# Shaping a nanobody against a Klebsiella helix-turn-helix regulator

The target was a helix-turn-helix transcriptional regulator from Klebsiella, possibly just one domain of it. The site combined helical surface with neighbouring loops, mixing hydrophobic and polar side chains.

Target sequence: MNIKPSGELGKKLKSIRVSEGISQSVLSDLTGISISTIKKYESGIIEPGGVTLRRFTTHQSFKKYTLWLMSDETSEAAGQVAPRLNFDEGDTNEH

Starting nanobody: QVQLVESGGGLVQAGGSLRLSCAASGFTVSSYWMHWYRQAPGKEREWVAAITAGDGITHYADSVKGRFTISRDNAKNTVYLQMNSLKPEDTAVYYCNVGIPQRGGTLADYWGQGTQVTVSS

Computed backbone of the complex, before any changes:
Amino acid sequence: MNIKPSGELGKKLKSIRVSEGISQSVLSDLTGISISTIKKYESGIIEPGGVTLRRFTTHQSFKKYTLWLMSDETSEAAGQVAPRLNFDEGDTNEH
Amino acid sequence: QVQLVESGGGLVQAGGSLRLSCAASGFTVSSYWMHWYRQAPGKEREWVAAITAGDGITHYADSVKGRFTISRDNAKNTVYLQMNSLKPEDTAVYYCNVGIPQRGGTLADYWGQGTQVTVSS
């Protein structure tokens, strides 16, 4: 039984946004997702659904993160990268 | 030190053109998204345009699409906003902005001083 942790995709979306240096307001304008919904994803109150994930994975500026967003993998040959300064790998790591 | 210095504002008649410049120091302009914002008197600051890190893809607010062009010159570490077909509604102080990611998932926002654009009818 594989149960996905609550808020994990929202944290990844935040990492993409912050690594690109854009505000939640600009992200809302770029993706068409309301700013209130973006806030709820990034705080973990709700999980992004398939429609939201498609908006990111098909977006010209964000589709390069598709492999990482969905599987934690990268591929230089396919132009698939992880965001720099990933939120989950930030300064809260004590190990 | 991160600095952004805008220039190129001025008074221009409706239908005219201006090119704004944002000279950056303390970081490389191609490493981060660069933005133009504007603020008219008594209004909230509004986003105008962005150019993406690396590949330089451009994005625009609907109100300026087809009239404004954001670009950058990496050799001069400078971002530009070419404004054509100017309207009185474009009158505002224009600001250059960069958000630089920090450890812990926050952004450090840097703003220039702004440059005034006034479009007379």

Numbering runs sequentially along each chain, not by an antibody scheme. All structures and binding outcomes here were computed, and none came from an experiment.

Each mutant was built on, and compared with, the current lead, initially the starting nanobody.

## CDR3 and the neighbouring CDR2 edge

Gly104Leu came out level with the current lead in the prediction. The glycine had grazed target Asp91, and the leucine merely grazed target Glu89 instead, so the added bulk found little to rest against.

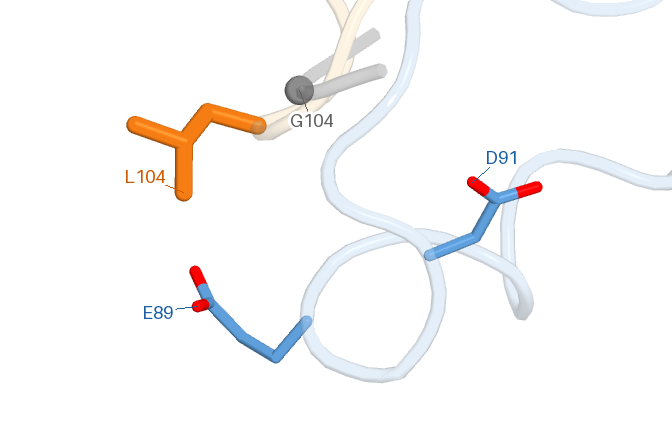
Gly104Leu near target Glu89 and Asp91, with the old side chain gray, the new one orange and target residues blue. The close-ups each come from a single predicted structure, whose polar contacts are dashed; the text goes by what most predictions agree on, which may be fewer bonds.

Arg103Pro with Ala108Glu also made no real difference to the prediction. Arg103 had rested against target Asp91, whereas proline only brushed target Phe87, and position 108 had no lasting contact in either form. The arginine was apparently dispensable, despite its complementary charge.

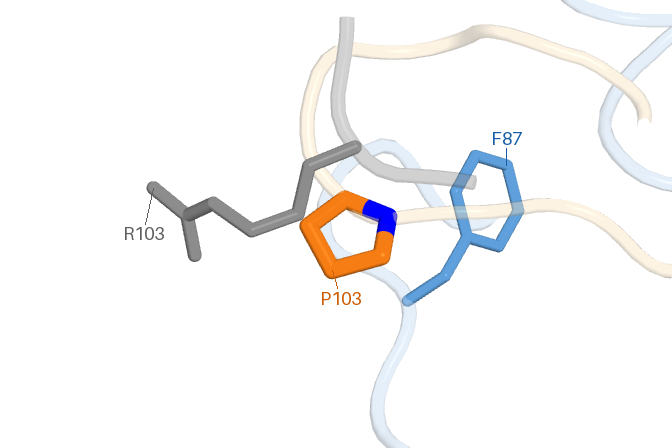
Arg103Pro near target Phe87, with the old binder laid onto the new pose.

For Thr106Tyr, the predicted result was a tie. Both threonine and the much larger tyrosine only skimmed target Val18.

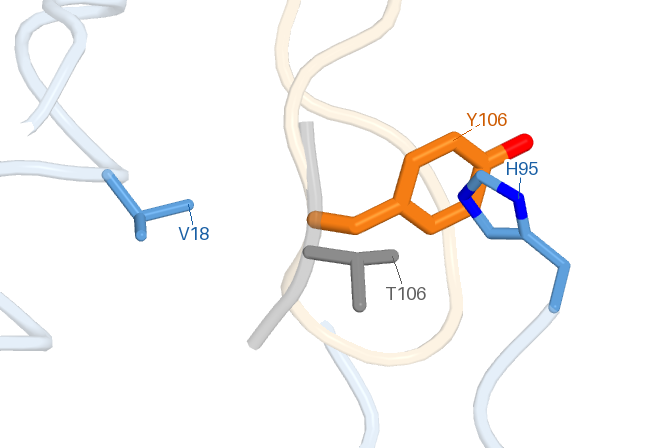
Thr106Tyr with target Val18 and His95.

Gln102Tyr plus Thr106Lys left the prediction about where it was. Tyr102 gained a faint touch on target Phe87, where glutamine had made no stable contact, and Lys106 skimmed target Val18 as threonine had.

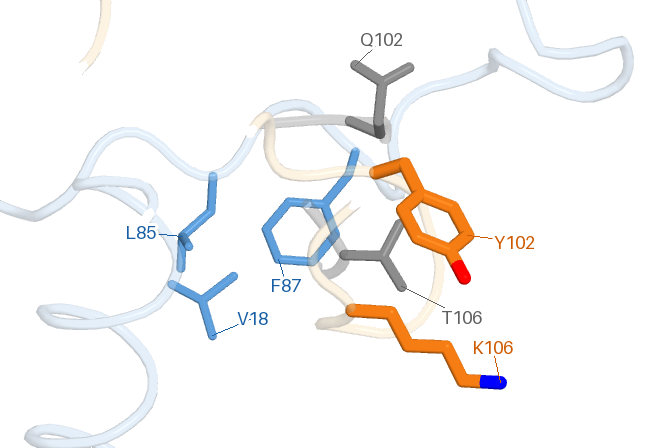
Thr106Lys and Gln102Tyr with target Val18, Leu85 and Phe87.

Ile57Phe in CDR2, paired with Pro101Ala in CDR3, came out neither ahead nor behind. Phenylalanine lay against target Gln60 just as isoleucine had, while alanine kept proline's contact with target Val18 but lost Ser19. The pair was tolerated, though opposing effects could have cancelled.

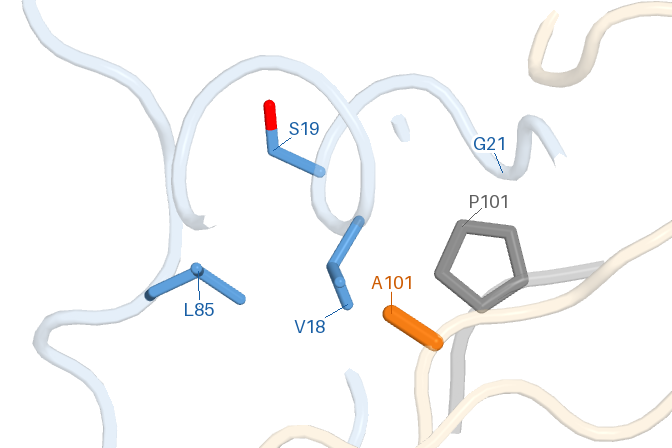
Pro101Ala with target Val18, Ser19, Gly21 and Leu85.

Thr106Ser drew level in the prediction. Serine kept the same marginal touch on target Val18. With small, aromatic and charged residues all accepted, position 106 seemed to contribute little.

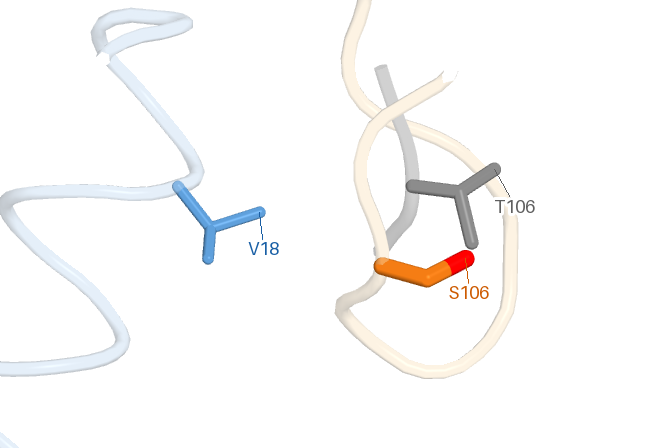
Thr106Ser beside target Val18.

## CDR3 along the target's Val18 helix

Gly105Leu came out far ahead in the prediction and became the current lead. Glycine had only grazed target Lys14 and Val18; leucine settled against both and reached target Leu85, and the binder's modelled position shifted. The likely gain was hydrophobic burial, since leucine could cover two aliphatic residues and the hydrocarbon stem of the lysine.

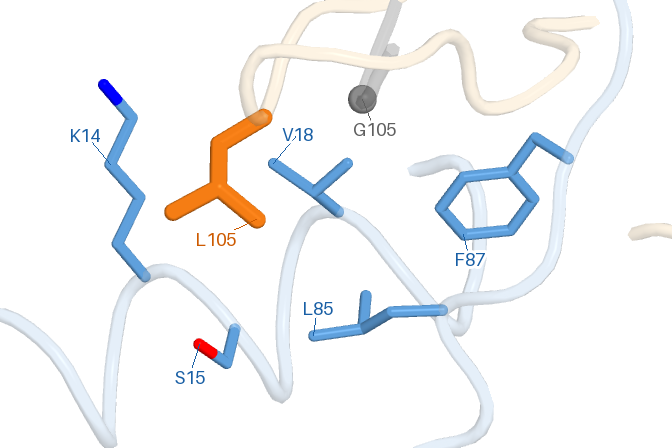
Gly105Leu with target Lys14, Ser15, Val18, Leu85 and Phe87.

Leu105Ile fell behind in the prediction, so leucine stayed. Isoleucine held on to target Lys14 and Val18 but lost Leu85. It branches closer to the backbone than leucine, and that shape probably could not span the whole patch.

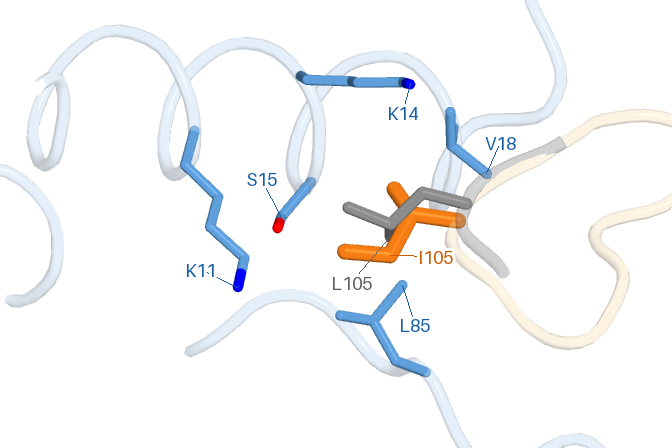
Leu105Ile with target Lys11, Lys14, Ser15, Val18 and Leu85.

Leu107Ile came out ahead and was carried forward alongside Leu105. Both isomers sat against target Val18, Gly21 and Ile22, so the contacts alone did not explain the gain. Isoleucine may have fitted more snugly or steadied the loop.

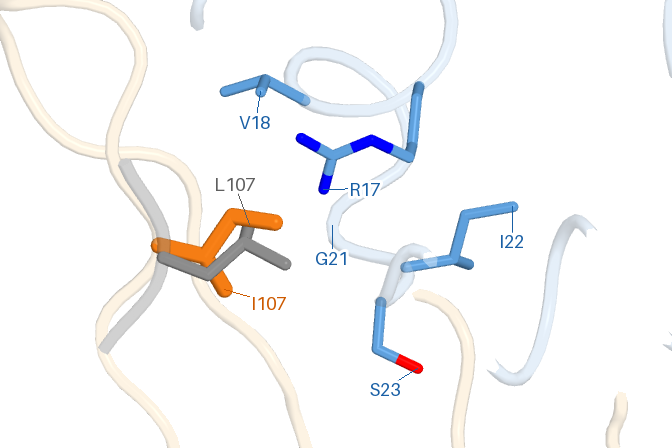
Leu107Ile with target Arg17, Val18, Gly21, Ile22 and Ser23.

With Ile107Ala, the prediction dropped far behind the current lead. Alanine lost target Ile22 and hardly reached Val18 and Gly21, and the binder's Leu105 also came away from target Val18. This suggested that the side chain at 107 both covered hydrophobic surface and helped hold its neighbour in place.

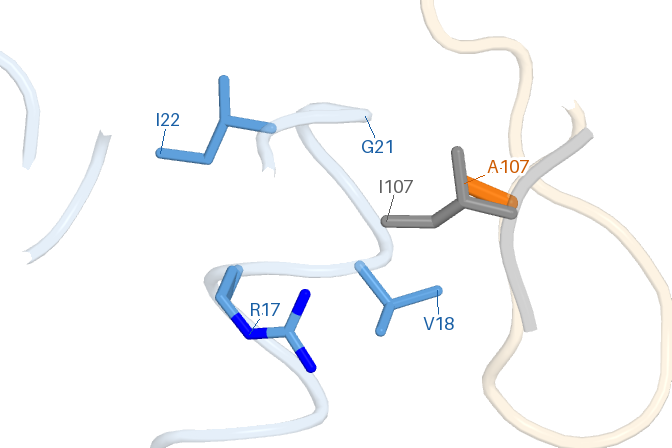
Ile107Ala with target Arg17, Val18, Gly21 and Ile22.

## The CDR2 edge and the start of CDR3

Ile57Val together with Gly99Pro finished far behind in the prediction. Valine preserved the contact with target Gln60, and proline pressed against target Gly21, which glycine had only brushed. No contact was lost at either position, although proline could have strained the CDR3 backbone.

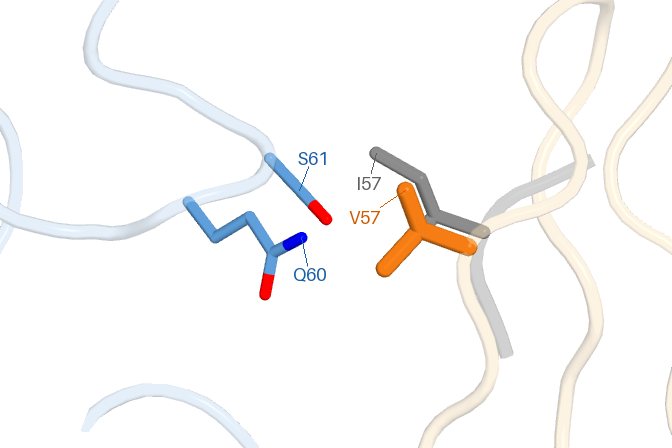
Ile57Val with target Gln60 and Ser61.

The mutant carrying Ile57Pro and Gly99Ser likewise trailed by a wide margin. Pro57 still met target Gln60, and Ser99 touched target Gly21 as lightly as glycine had, so the contacts gave no explanation. Both this pair and the previous one removed Gly99, hinting that its small size or backbone freedom mattered, but both also shrank residue 57, and neither effect was isolated.

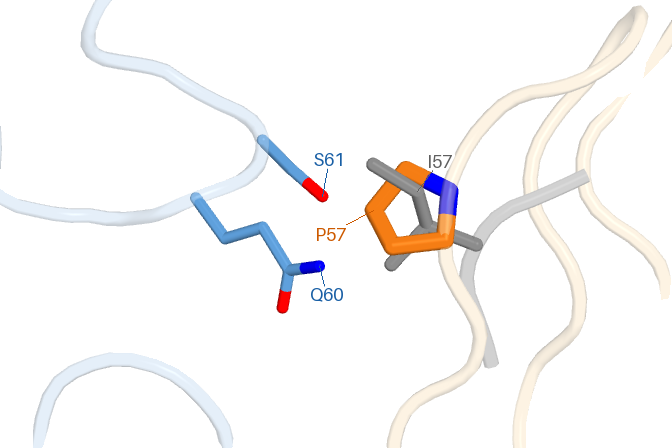
Ile57Pro with target Gln60 and Ser61.

Pro101Lys put the design far behind in the prediction. In the current lead, proline lay against target Val18, Ser19 and Gly21. Lysine kept only Val18 of these and hydrogen-bonded to the backbone of target Arg84, while the binder's framework Trp47 lost target Val26. As alanine had been tolerated in an earlier pair, the trouble was probably lysine's length or charge more than the missing ring.

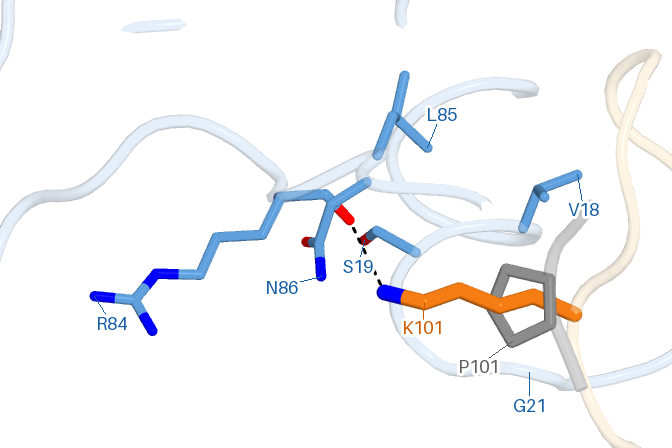
Pro101Lys with target Val18, Ser19, Gly21, Arg84, Leu85 and Asn86.

## Around target Ile22 and Ser61

Trp33Asn in CDR1, combined with Arg103Met, came out far behind, and the complex could not be modelled reliably. Trp33 had hydrogen-bonded to target Glu20 and nestled among Glu20, Ile22, Leu30, Ser61 and Phe62, whereas Arg103 by then only brushed target Phe87 and Asp91. Losing the broad indole ring was the likelier cause, especially since Arg103 had been replaced harmlessly before, though neither substitution was tested alone.

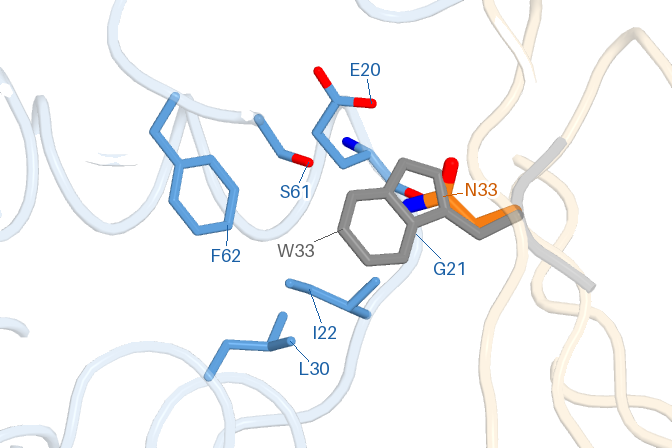
Trp33Asn with target Glu20, Gly21, Ile22, Leu30, Ser61 and Phe62, the mutant laid onto the earlier design's pose.

Thr52Ile in CDR2 with Ile107Thr also landed far behind in the prediction, without a trustworthy binding arrangement. Thr52 had only grazed target Ser61, while Ile107 had covered target Val18, Gly21 and Ile22. A smaller, polar residue at 107 plausibly weakened that cover, echoing the alanine mutant, but Ile52 may have contributed.

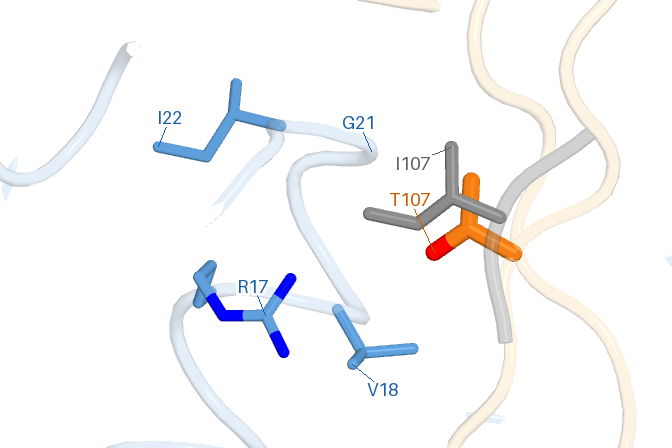
Ile107Thr with target Arg17, Val18, Gly21 and Ile22.

On its own, Thr52Asn came out behind. Asparagine turned threonine's light touch on target Ser61 into a hydrogen bond, so the contacts did not account for the loss. A new hydrogen bond may fail to repay the cost of stripping water from its partners.

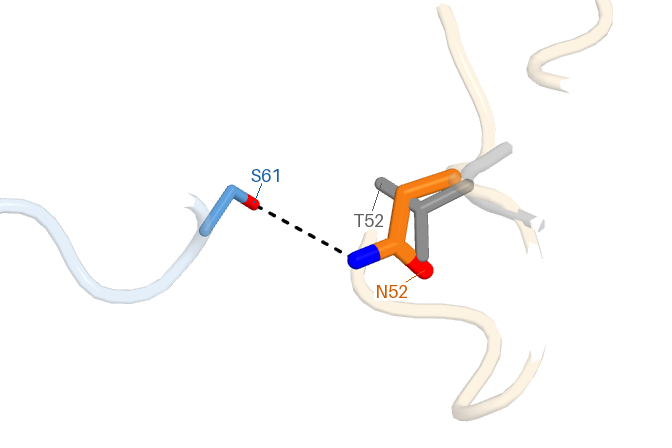
Thr52Asn beside target Ser61.

## The later positions of CDR3

Thr106Val plus Ile107Trp fell a long way behind in the prediction, and the binder's placement became uncertain. Thr106 had only skimmed target Val18, and its position had accepted varied residues earlier. Suspicion therefore fell on tryptophan, perhaps too bulky for the space isoleucine filled by target Val18, Gly21 and Ile22, although the pairing left this unproven.

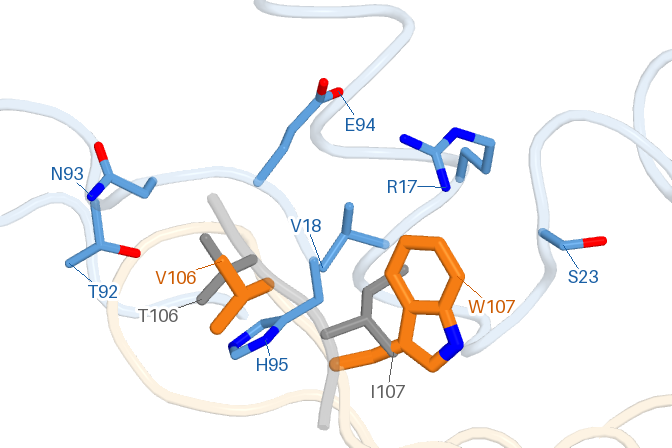
Ile107Trp and Thr106Val with target Arg17, Val18, Ser23 and residues Thr92 to His95.

Ala108Val with Asp109Phe came out ahead in the prediction, and both substitutions were kept. Position 108 had no persistent contact before or after. Asp109 had none either, but phenylalanine lay against target Ile22 and Ser23, plausibly extending the hydrophobic cover beside the binder's Ile107. That made Phe109 the likelier contributor, though an indirect effect of Val108 could not be excluded.

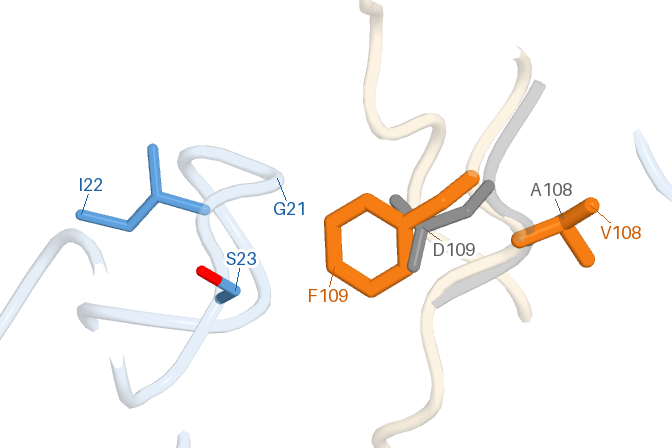
Asp109Phe and Ala108Val with target Gly21, Ile22 and Ser23.

## The whole interface

The best design overall carried Gly105Leu, Leu107Ile, Ala108Val and Asp109Phe. It came out far ahead of the starting nanobody in the prediction, with a confidently modelled interface.

Final nanobody: QVQLVESGGGLVQAGGSLRLSCAASGFTVSSYWMHWYRQAPGKEREWVAAITAGDGITHYADSVKGRFTISRDNAKNTVYLQMNSLKPEDTAVYYCNVGIPQRGLTIVFYWGQGTQVTVSS

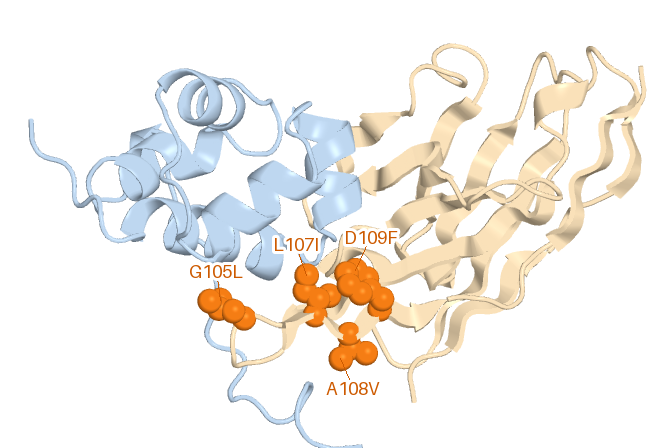
The final complex, with the target pale blue, the binder pale orange and side chains that differ from the start as orange spheres.

The predictions favored a run of well-fitted hydrophobic side chains along CDR3. Position 105 did best with leucine, reaching across target Lys14, Val18 and Leu85. Position 107 preferred a medium aliphatic residue, isoleucine over leucine, against target Val18, Gly21 and Ile22. Phenylalanine at 109, tested only with Val108, extended the run to target Ser23. Position 101 appeared to suit a compact, nonpolar residue beside target Val18.

The rest of the modelled interface was worth preserving. The binder's Trp33 supplied a large ring and a hydrogen bond to target Glu20. Binder His35 and Trp47 covered target Val26, binder His59 lay on target Leu30 and hydrogen-bonded to Ser61, and binder Ile57 met target Gln60. Binder positions 102 to 104 and 106 appeared permissive but offered no gain.

The predictions disfavored alanine at 107, lysine at 101, isoleucine in place of Leu105 and asparagine at 52. Evidence from paired substitutions also argued against replacing Trp33 or Gly99, or putting threonine or tryptophan at 107. Overall, they favored hydrophobic side chains of the right shape around target Val18 and Ile22 over extra bulk or added hydrogen bonds.